Reading a nanobody interface on the Wzt C-terminal domain, one mutation at a time

Our target was the C-terminal domain of a Wzt protein from Nitrospirales. In well-studied relatives, Wzt is the ATP-using part of a transporter that exports sugar chains across the inner membrane. Every structure and every binding effect in this talk was computed; nothing here was measured.

The target, numbered from its first residue: MSLRPSLQAIVVCDTIIEDRNTGKKSLVGIFTHLASKAFPCNYPSMSIYFCVTDAEGDYTFSLTLVHLDQNKQIAENTLPTITIKNRLQIVDYGITILHVQFQSPGRYDFRLFANNEFIGNKDFVVIQAKQPAQHSPNL

The binder was a nanobody, also numbered straight along its chain, and it started out as: DVQLQESGGGLVQAGGSLRLSCAASGSISSLNIVGWWRQAPGKEREFVARIDSSGRIDLADSVKGRFTISIDSAENTLALQMNRLKPEDTAVYYCFAFKNTDYWGQGTQVTVSS

Co-folded model of the target and the binder:
Amino acid sequence: MSLRPSLQAIVVCDTIIEDRNTGKKSLVGIFTHLASKAFPCNYPSMSIYFCVTDAEGDYTFSLTLVHLDQNKQIAENTLPTITIKNRLQIVDYGITILHVQFQSPGRYDFRLFANNEFIGNKDFVVIQAKQPAQHSPNL
Amino acid sequence: DVQLQESGGGLVQAGGSLRLSCAASGSISSLNIVGWWRQAPGKEREFVARIDSSGRIDLADSVKGRFTISIDSAENTLALQMNRLKPEDTAVYYCFAFKNTDYWGQGTQVTVSS
Repeated sequence: MSLRPSLQAIVVCDTIIEDRNTGKKSLVGIFTHLASKAFPCNYPSMSIYFCVTDAEGDYTFSLTLVHLDQNKQIAENTLPTITIKNRLQIVDYGITILHVQFQSPGRYDFRLFANNEFIGNKDFVVIQAKQPAQHSPNL
Repeated sequence: DVQLQESGGGLVQAGGSLRLSCAASGSISSLNIVGWWRQAPGKEREFVARIDSSGRIDLADSVKGRFTISIDSAENTLALQMNRLKPEDTAVYYCFAFKNTDYWGQGTQVTVSS
């Protein structure tokens, strides 16, 4: 029976690049929001970087993307099963979802699971691109 | 599994207040996301308020400034304080929780008369 991993970090970005010589990862296009003038809109690639410790055994990590305000899952991906041999290791991984379609603005949440057990989440906002003349309070 | 039960609904005049409570079969503080949704007749269920796993509170734009969501750890309940109620707030209000999967209460009716 595998230990429940302890989530150390979770980051949403456009893509993850790994240096072939060092094995270090670079997170490209970290965002807290996405903007679109029109919906539905398509986003070609999104990635989740995550880092865990206190894991030993076989793990299937999976990711779901949920529109929180509609409580609707809009995307998912699952890594192949991996083995973590030493609970003292700090290990990191990336999961990418391609061709995500956003039907509407709102708050979206990436939910990360290990062996179908929730271990953490990261949210972001998709906004309607605004008109140039936004109303300002008389301040 | 988590069981959720709402209470505190009823009939109230416009401008009035109600406080909804949601009791959980386990510890509410152990749930990762808790919140309130509502469904008006002939409409789809819509988001009202949420507390996420980091303690961040989100409210639907239509209720900001009027509704407050909180957890009462001593009573083990999730609360929704609804002030300055409007007829368009009339709906069945559902308690919601996420812990590995979604859990929903049975709902409590709130009716706001004009």

The target's site was a patch of strands, with Asn71, Arg107, Arg111, Phe113, Phe118, Asn121 and Asp123, bordered by a loop with Leu68, Asp69 and Gln70. It mixed positive and negative charges with exposed aromatic rings. In the starting model, the binder's CDR3 lay over the target's phenylalanines, its CDR2 sat among the charges, and framework residues Trp37 and Phe47 rested near the loop.

The first candidate carried phenylalanine 98 to valine, in CDR3. The variant was annotated as strongly affinity-lowering, a prediction, so the best design so far was still the start. Phe98 had packed against the target's Arg111, Phe113 and Phe118, and with Val98 the model gave no placement we could trust. Valine is smaller and has no ring, which probably left that patch poorly covered.

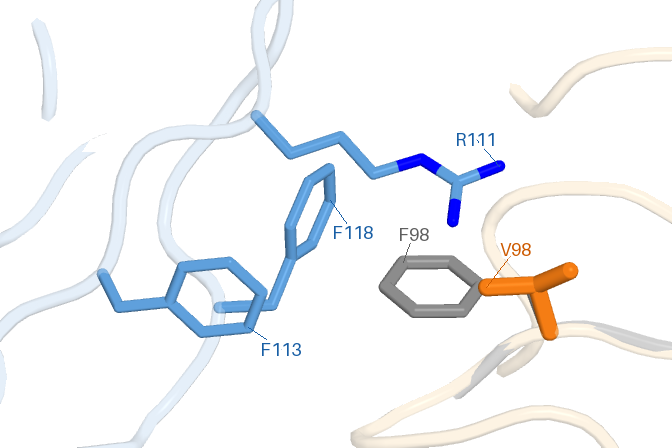
Phenylalanine 98 to valine, laid onto the earlier design's pose, with the old side chain in gray, the new one in orange and the target's Arg111, Phe113 and Phe118 in blue. The close-ups each come from a single predicted structure, whose polar contacts are dashed; a bond that most other predictions lack is treated as absent in the text.

Next came asparagine 32 to serine, in CDR1. When we introduced it, what we saw was steady predicted binding, and the best design so far stayed in place. Ser32 still packed on the target's Phe118, as Asn32 had. Elsewhere, the binder's Arg50 gained a salt bridge with the target's Asp109 while its Asp58 lost one with Arg107. A small polar residue seemed to be enough here.

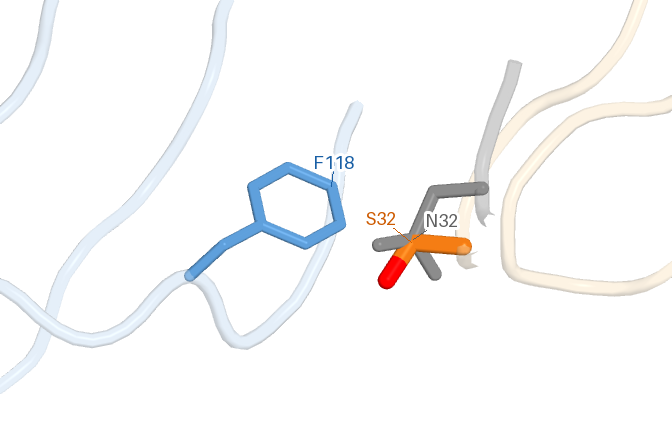
Asparagine 32 to serine, beside the target's Phe118.

The third candidate returned to CDR3 with phenylalanine 98 to glutamine. This mutation likely made the binder a much looser one than the best design so far, which was kept. The predicted pose was again unreliable, so there were no new contacts to read. Glutamine is polar and lacks a ring, a likely poor substitute for phenylalanine against the target's Phe113 and Phe118.

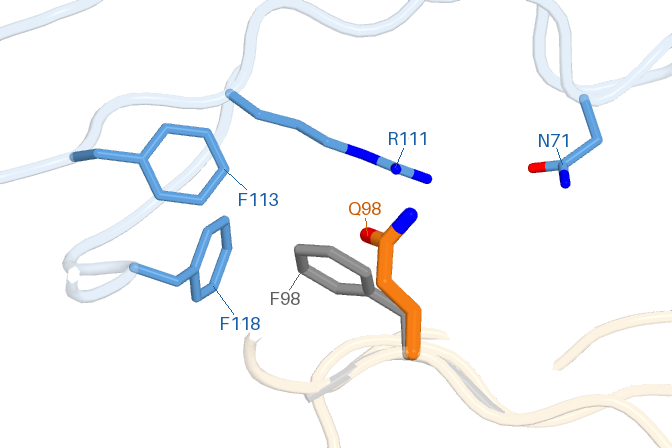
Phenylalanine 98 to glutamine, laid onto the earlier design's pose, with the target's Asn71, Arg111, Phe113 and Phe118.

We then moved to CDR2, with arginine 50 to glutamine. The variant was annotated as strongly affinity-lowering, again by prediction, and was set aside. Arg50 had packed on the target's Leu68 and formed a salt bridge with its Asp69, though it also sat near the like-charged Arg107. Glutamine carries no charge, so it could not have kept that salt bridge, and the model lost its confidence in the pose.

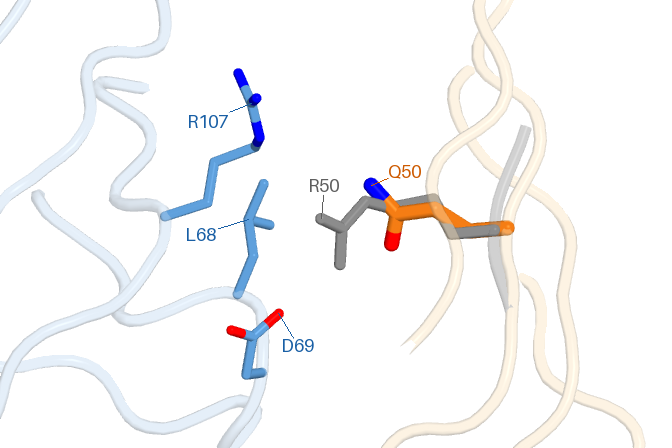
Arginine 50 to glutamine, laid onto the earlier design's pose, with the target's Leu68, Asp69 and Arg107.

The fifth candidate paired arginine 50 to glutamine with aspartate 102 to phenylalanine, the latter in CDR3. With both introduced, what we saw was much looser predicted binding, and the best design so far stood. Asp102 had hydrogen-bonded to the target's Asn71 and bridged to its Arg111, and an uncharged phenylalanine cannot make that bridge. But Gln50 had already failed alone, so the share due to Phe102 stayed unknown.

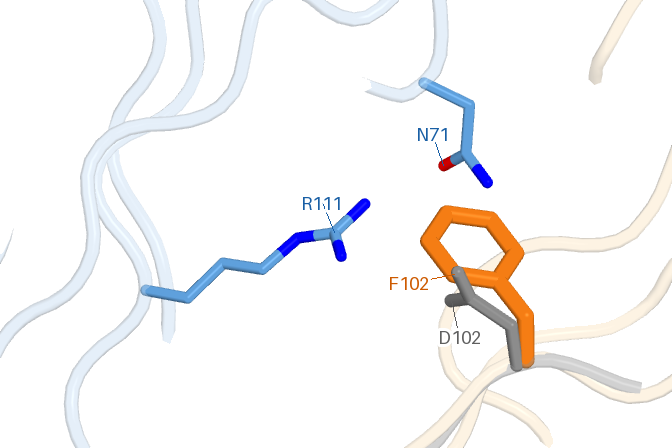
Aspartate 102 to phenylalanine, laid onto the earlier design's pose, with the target's Asn71 and Arg111.

Another pair followed, both in CDR2: arginine 50 to lysine and aspartate 52 to threonine. Together they likely made the binder a much looser one than the best design so far, which carried on unchanged. Lys50 kept the positive charge, and Thr52 removed a negative charge that had sat close to the target's Asp123. On charge alone that looks harmless, so the old contacts did not explain the loss, and no dependable pose came back to help.

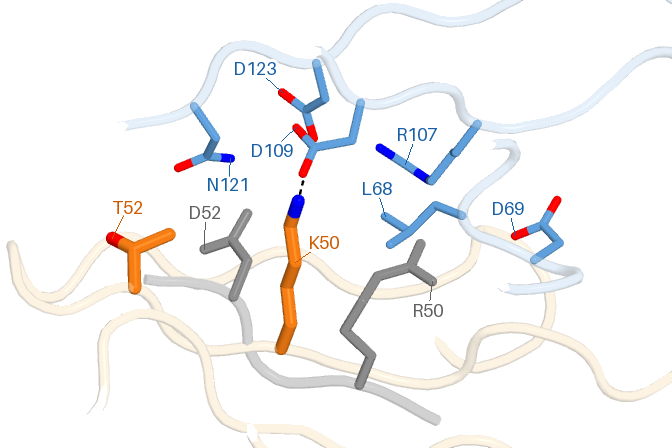
Arginine 50 to lysine and aspartate 52 to threonine, with the target's Leu68, Asp69, Arg107, Asp109, Asn121 and Asp123.

The seventh candidate changed two CDR3 residues, phenylalanine 98 to isoleucine and aspartate 102 to histidine. The variant was annotated, by prediction, as strongly affinity-lowering, and it was dropped. Isoleucine is greasy but not aromatic, and histidine gives up aspartate's negative charge, which had faced the target's Arg111. Either loss might have mattered; with no trustworthy pose, we could not divide the blame.

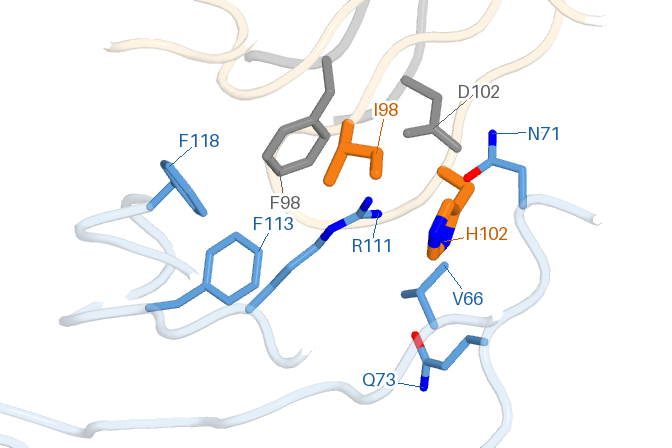
Phenylalanine 98 to isoleucine and aspartate 102 to histidine, with the target's Val66, Asn71, Gln73, Arg111, Phe113 and Phe118.

Next, serine 53 to glycine in CDR2 was combined with phenylalanine 98 to valine in CDR3. With these introduced, what we saw was much looser predicted binding, and the best design so far held. Ser53 had made only slight contact with the target's Asn121, whereas Phe98 covered Arg111, Phe113 and Phe118. Val98 had done as badly by itself, so this pair told us little about Gly53.

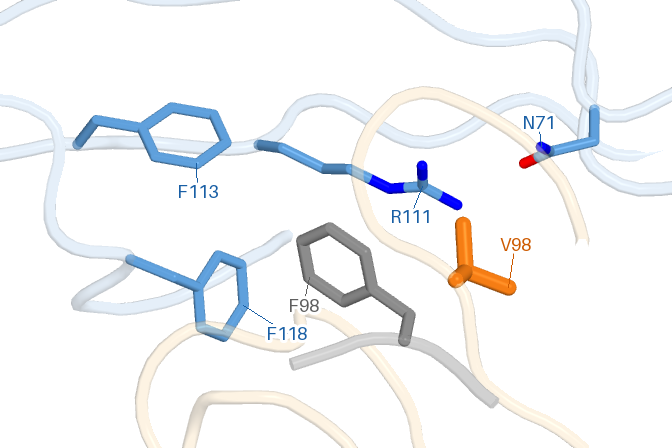
Phenylalanine 98 to valine, with the target's Asn71, Arg111, Phe113 and Phe118.

The ninth candidate had phenylalanine 96 to methionine, also in CDR3. It likely made the binder neither tighter nor looser than the best design so far, which we kept. Phe96 had only grazed the target's Asn71, and Met96 made no lasting contact. Trp37 and Phe47 of the binder both picked up packing on the target's Leu68. A side chain with so little contact probably had little to lose.

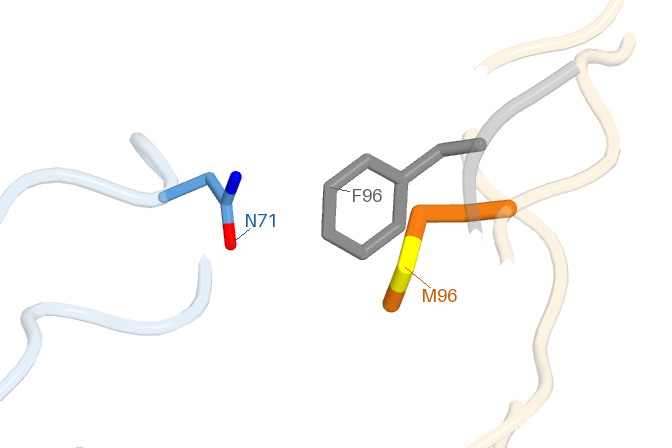
Phenylalanine 96 to methionine, near the target's Asn71.

Then came a triple: leucine 31 to phenylalanine and isoleucine 33 to glutamate in CDR1, with aspartate 52 to leucine in CDR2. The variant was annotated as affinity-enhancing, a prediction, and became the best design so far. Phe31, like Leu31, made no steady contact. Glu33 formed a salt bridge with the target's Arg111, where isoleucine had barely reached. Leu52 took away a negative charge near the target's Asp123, although the binder's Arg56 lost its salt bridge with that same aspartate. Better charge matching may be the reason, but the three mutations were never separated.

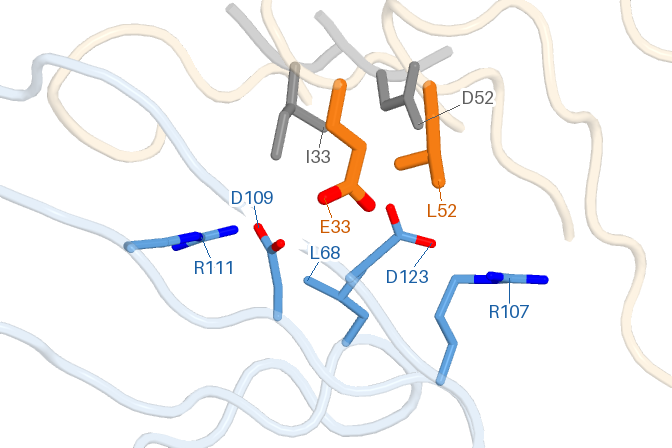
Isoleucine 33 to glutamate and aspartate 52 to leucine, with the target's Leu68, Arg107, Asp109, Arg111 and Asp123.

On that new background we tried asparagine 32 to isoleucine with arginine 56 to glutamate. With both in place, what we saw was much looser predicted binding, and the triple mutant remained the best design so far. Arg56 had packed on the target's Arg107 despite the like charge. Glutamate might have been expected to suit that arginine, so the contacts did not account for the result, and the pose was too uncertain to show which mutation hurt.

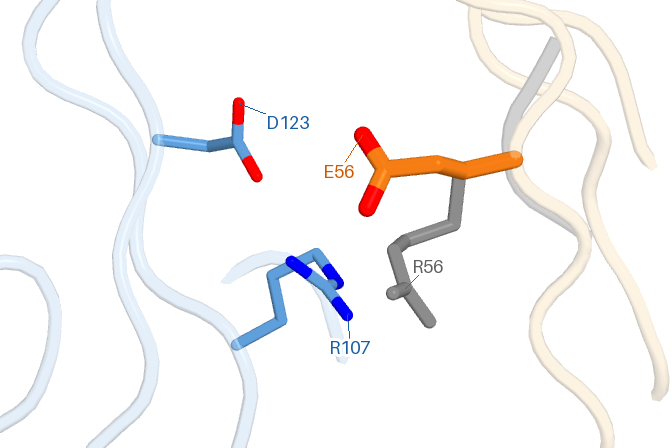
Arginine 56 to glutamate, laid onto the earlier design's pose, with the target's Arg107 and Asp123.

Arginine 50 to lysine was now tested alone. It likely made the binder a much looser one than the best design so far, and was not carried forward. In this background, Arg50's side chain also hydrogen-bonded to the backbone of the target's Leu68, besides its salt bridge with Asp69. Lysine has the same charge but fewer groups for hydrogen bonding, which may be why charge alone did not suffice.

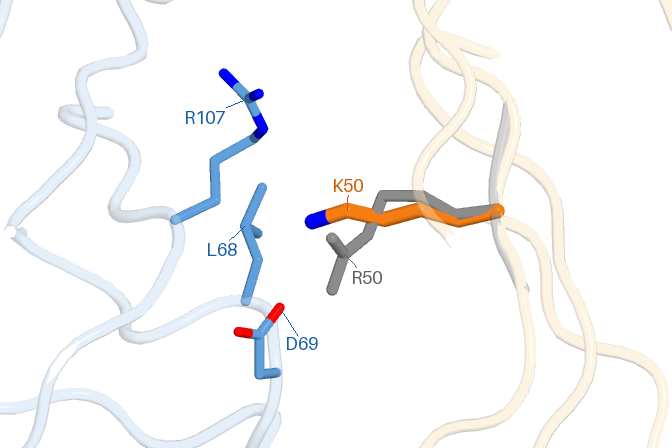
Arginine 50 to lysine, laid onto the earlier design's pose, with the target's Leu68, Asp69 and Arg107.

The next candidate joined serine 53 to lysine in CDR2 with asparagine 100 to serine in CDR3. The variant was annotated, by prediction, as affinity-enhancing, and it became the best design so far. Lys53 made no steady contact, and neither had Ser53. Asn100 had only brushed the target's Phe113 and Phe118, while Ser100 packed on Phe118. The smaller side chain may have allowed a closer fit, though the pair was not tested apart.

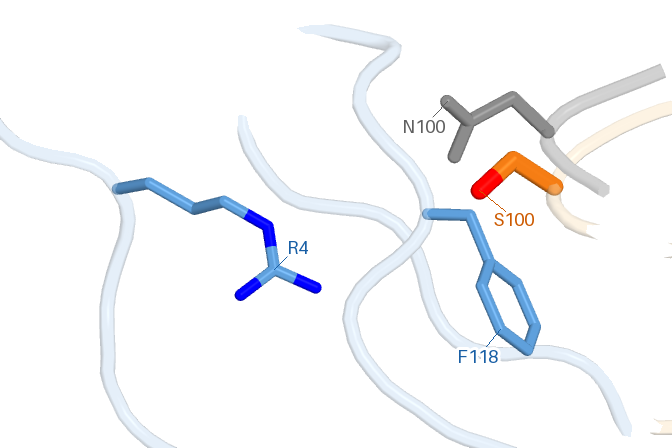
Asparagine 100 to serine, with the target's Arg4 and Phe118.

We came back to CDR2 with leucine 52 to tyrosine. When it was introduced, what we saw was much looser predicted binding, and the best design so far kept its leucine. Leu52 had packed on the target's Arg107; Tyr52 only skimmed Leu68. Asn32 of the binder also lost its hydrogen bond to the target's Asn121. Some contacts were gained, including a salt bridge from Arg56 to Asp123, so the tally did not fully explain so large a drop. Tyrosine's bulk may have been hard to fit.

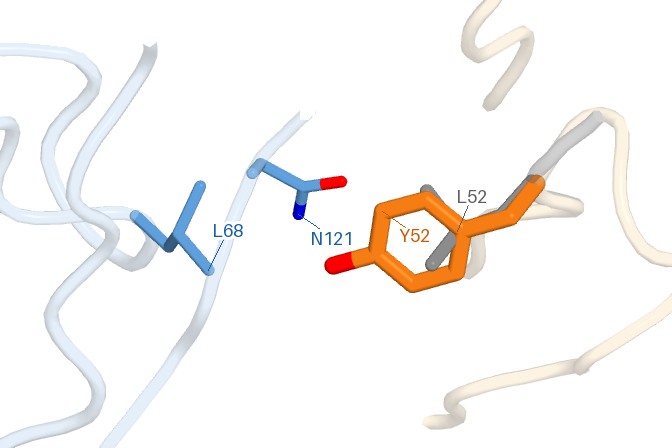
Leucine 52 to tyrosine, with the old binder laid onto the new pose and the target's Leu68 and Asn121.

Arginine 56 to threonine, also in CDR2, was next. It likely made the binder a tighter one than the best design so far, and it took over that place. Arg56 had packed on the target's Arg107, positive against positive; Thr56 touched it only lightly. Removing that repulsion probably outweighed the packing given up.

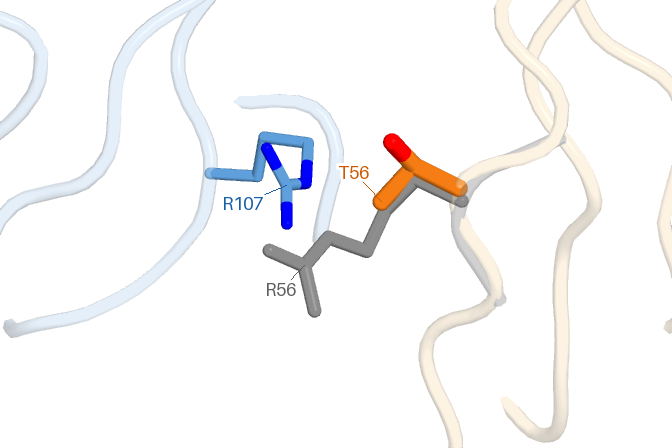
Arginine 56 to threonine, beside the target's Arg107.

On this background, leucine 52 to tyrosine came again, with phenylalanine 96 to isoleucine. The variant was annotated as strongly affinity-lowering, a prediction, and was left behind. Leu52 now packed on the target's Arg107 and Asp123, while Phe96 still only grazed Asn71. Tyr52 had already failed alone, so it is the likelier culprit, but no reliable pose confirmed that.

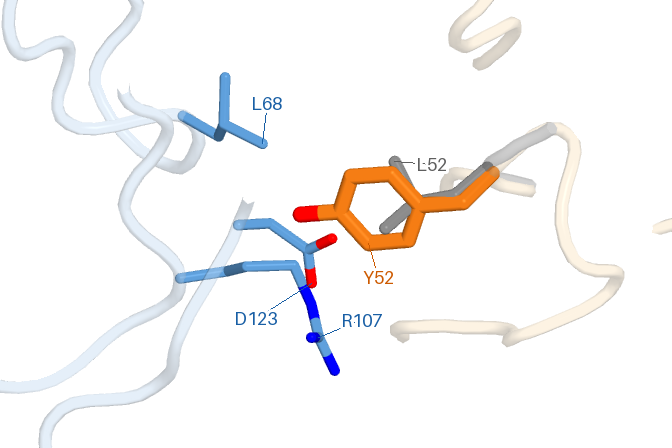
Leucine 52 to tyrosine, laid onto the earlier design's pose, with the target's Leu68, Arg107 and Asp123.

A triple came next: asparagine 32 to tyrosine, leucine 52 to tyrosine and serine 100 to histidine, one in each CDR. With all three, what we saw was much looser predicted binding, and the best design so far was unchanged. Asn32 and Ser100 had both packed on the target's Phe118. Three larger side chains may have crowded the interface, but their effects could not be separated.

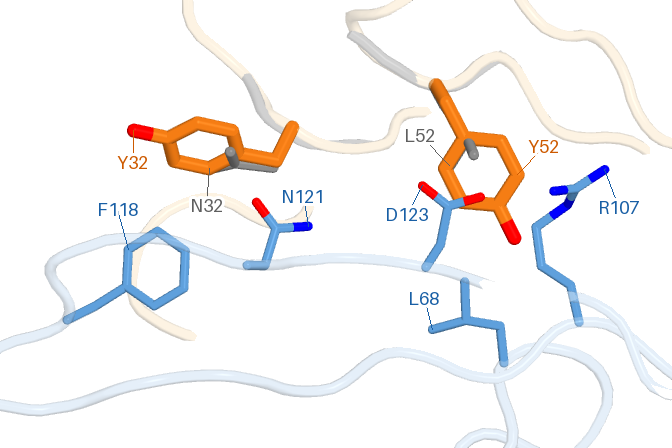
Asparagine 32 to tyrosine and leucine 52 to tyrosine, laid onto the earlier design's pose, with the target's Leu68, Arg107, Phe118, Asn121 and Asp123.

The last candidate was asparagine 32 to leucine, in CDR1. It likely made the binder a looser one than the best design so far, a plain loss rather than a collapse. Leu32 still packed on the target's Phe118, but the hydrogen bond from Asn32 to the target's Asn121 was gone. A nonpolar leucine side chain cannot replace it, which fits the result.

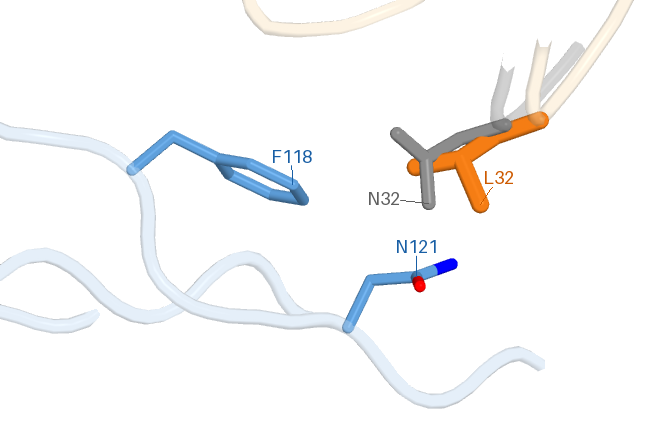
Asparagine 32 to leucine, with the target's Phe118 and Asn121.

So the overall best was the design that gained arginine 56 to threonine on top of the two earlier improvements. It was predicted to bind far better than the start, in a confident pose, and its sequence was: DVQLQESGGGLVQAGGSLRLSCAASGSISSFNEVGWWRQAPGKEREFVARILKSGTIDLADSVKGRFTISIDSAENTLALQMNRLKPEDTAVYYCFAFKSTDYWGQGTQVTVSS

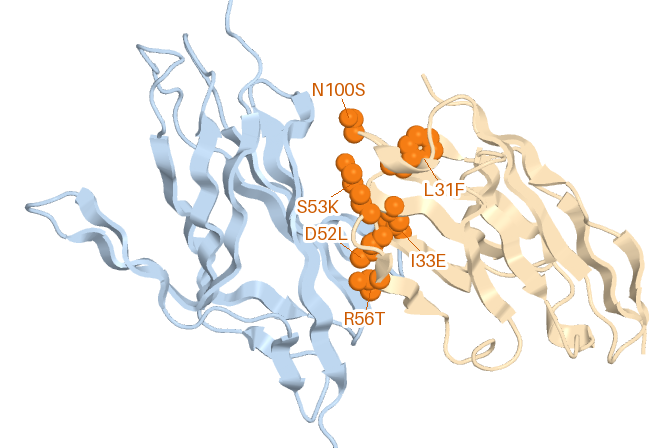
The whole final complex, with the target in pale blue, the binder in pale orange and the side chains that differ from the start as orange spheres.

What, then, does this target want from a binder? The predictions favor an aromatic side chain at position 98, over the target's Arg111 and Phe118: valine and glutamine each failed alone, and isoleucine failed in company. They favor arginine at 50, facing the target's Leu68 and Asp69, since neither glutamine nor lysine could stand in. At 52, leucine sat well against Arg107 and Asp123, and tyrosine is best avoided. At 32, a small polar residue suits the space by Phe118 and Asn121; serine held level in the starting background, while leucine cost binding later. At 56, threonine was favored over arginine, which argues against placing a positive charge beside the target's Arg107.

Other lessons are softer. Serine at 100 and glutamate at 33 arrived in winning combinations, so their own worth is unproven, and Glu33's salt bridge was not among the main contacts of the final model. Aspartate at 102 still hydrogen-bonded to the target's Asn71, and is worth keeping for now, but its replacements were only tried alongside other damaging changes. Position 96 tolerated methionine and seems to carry little of the interface.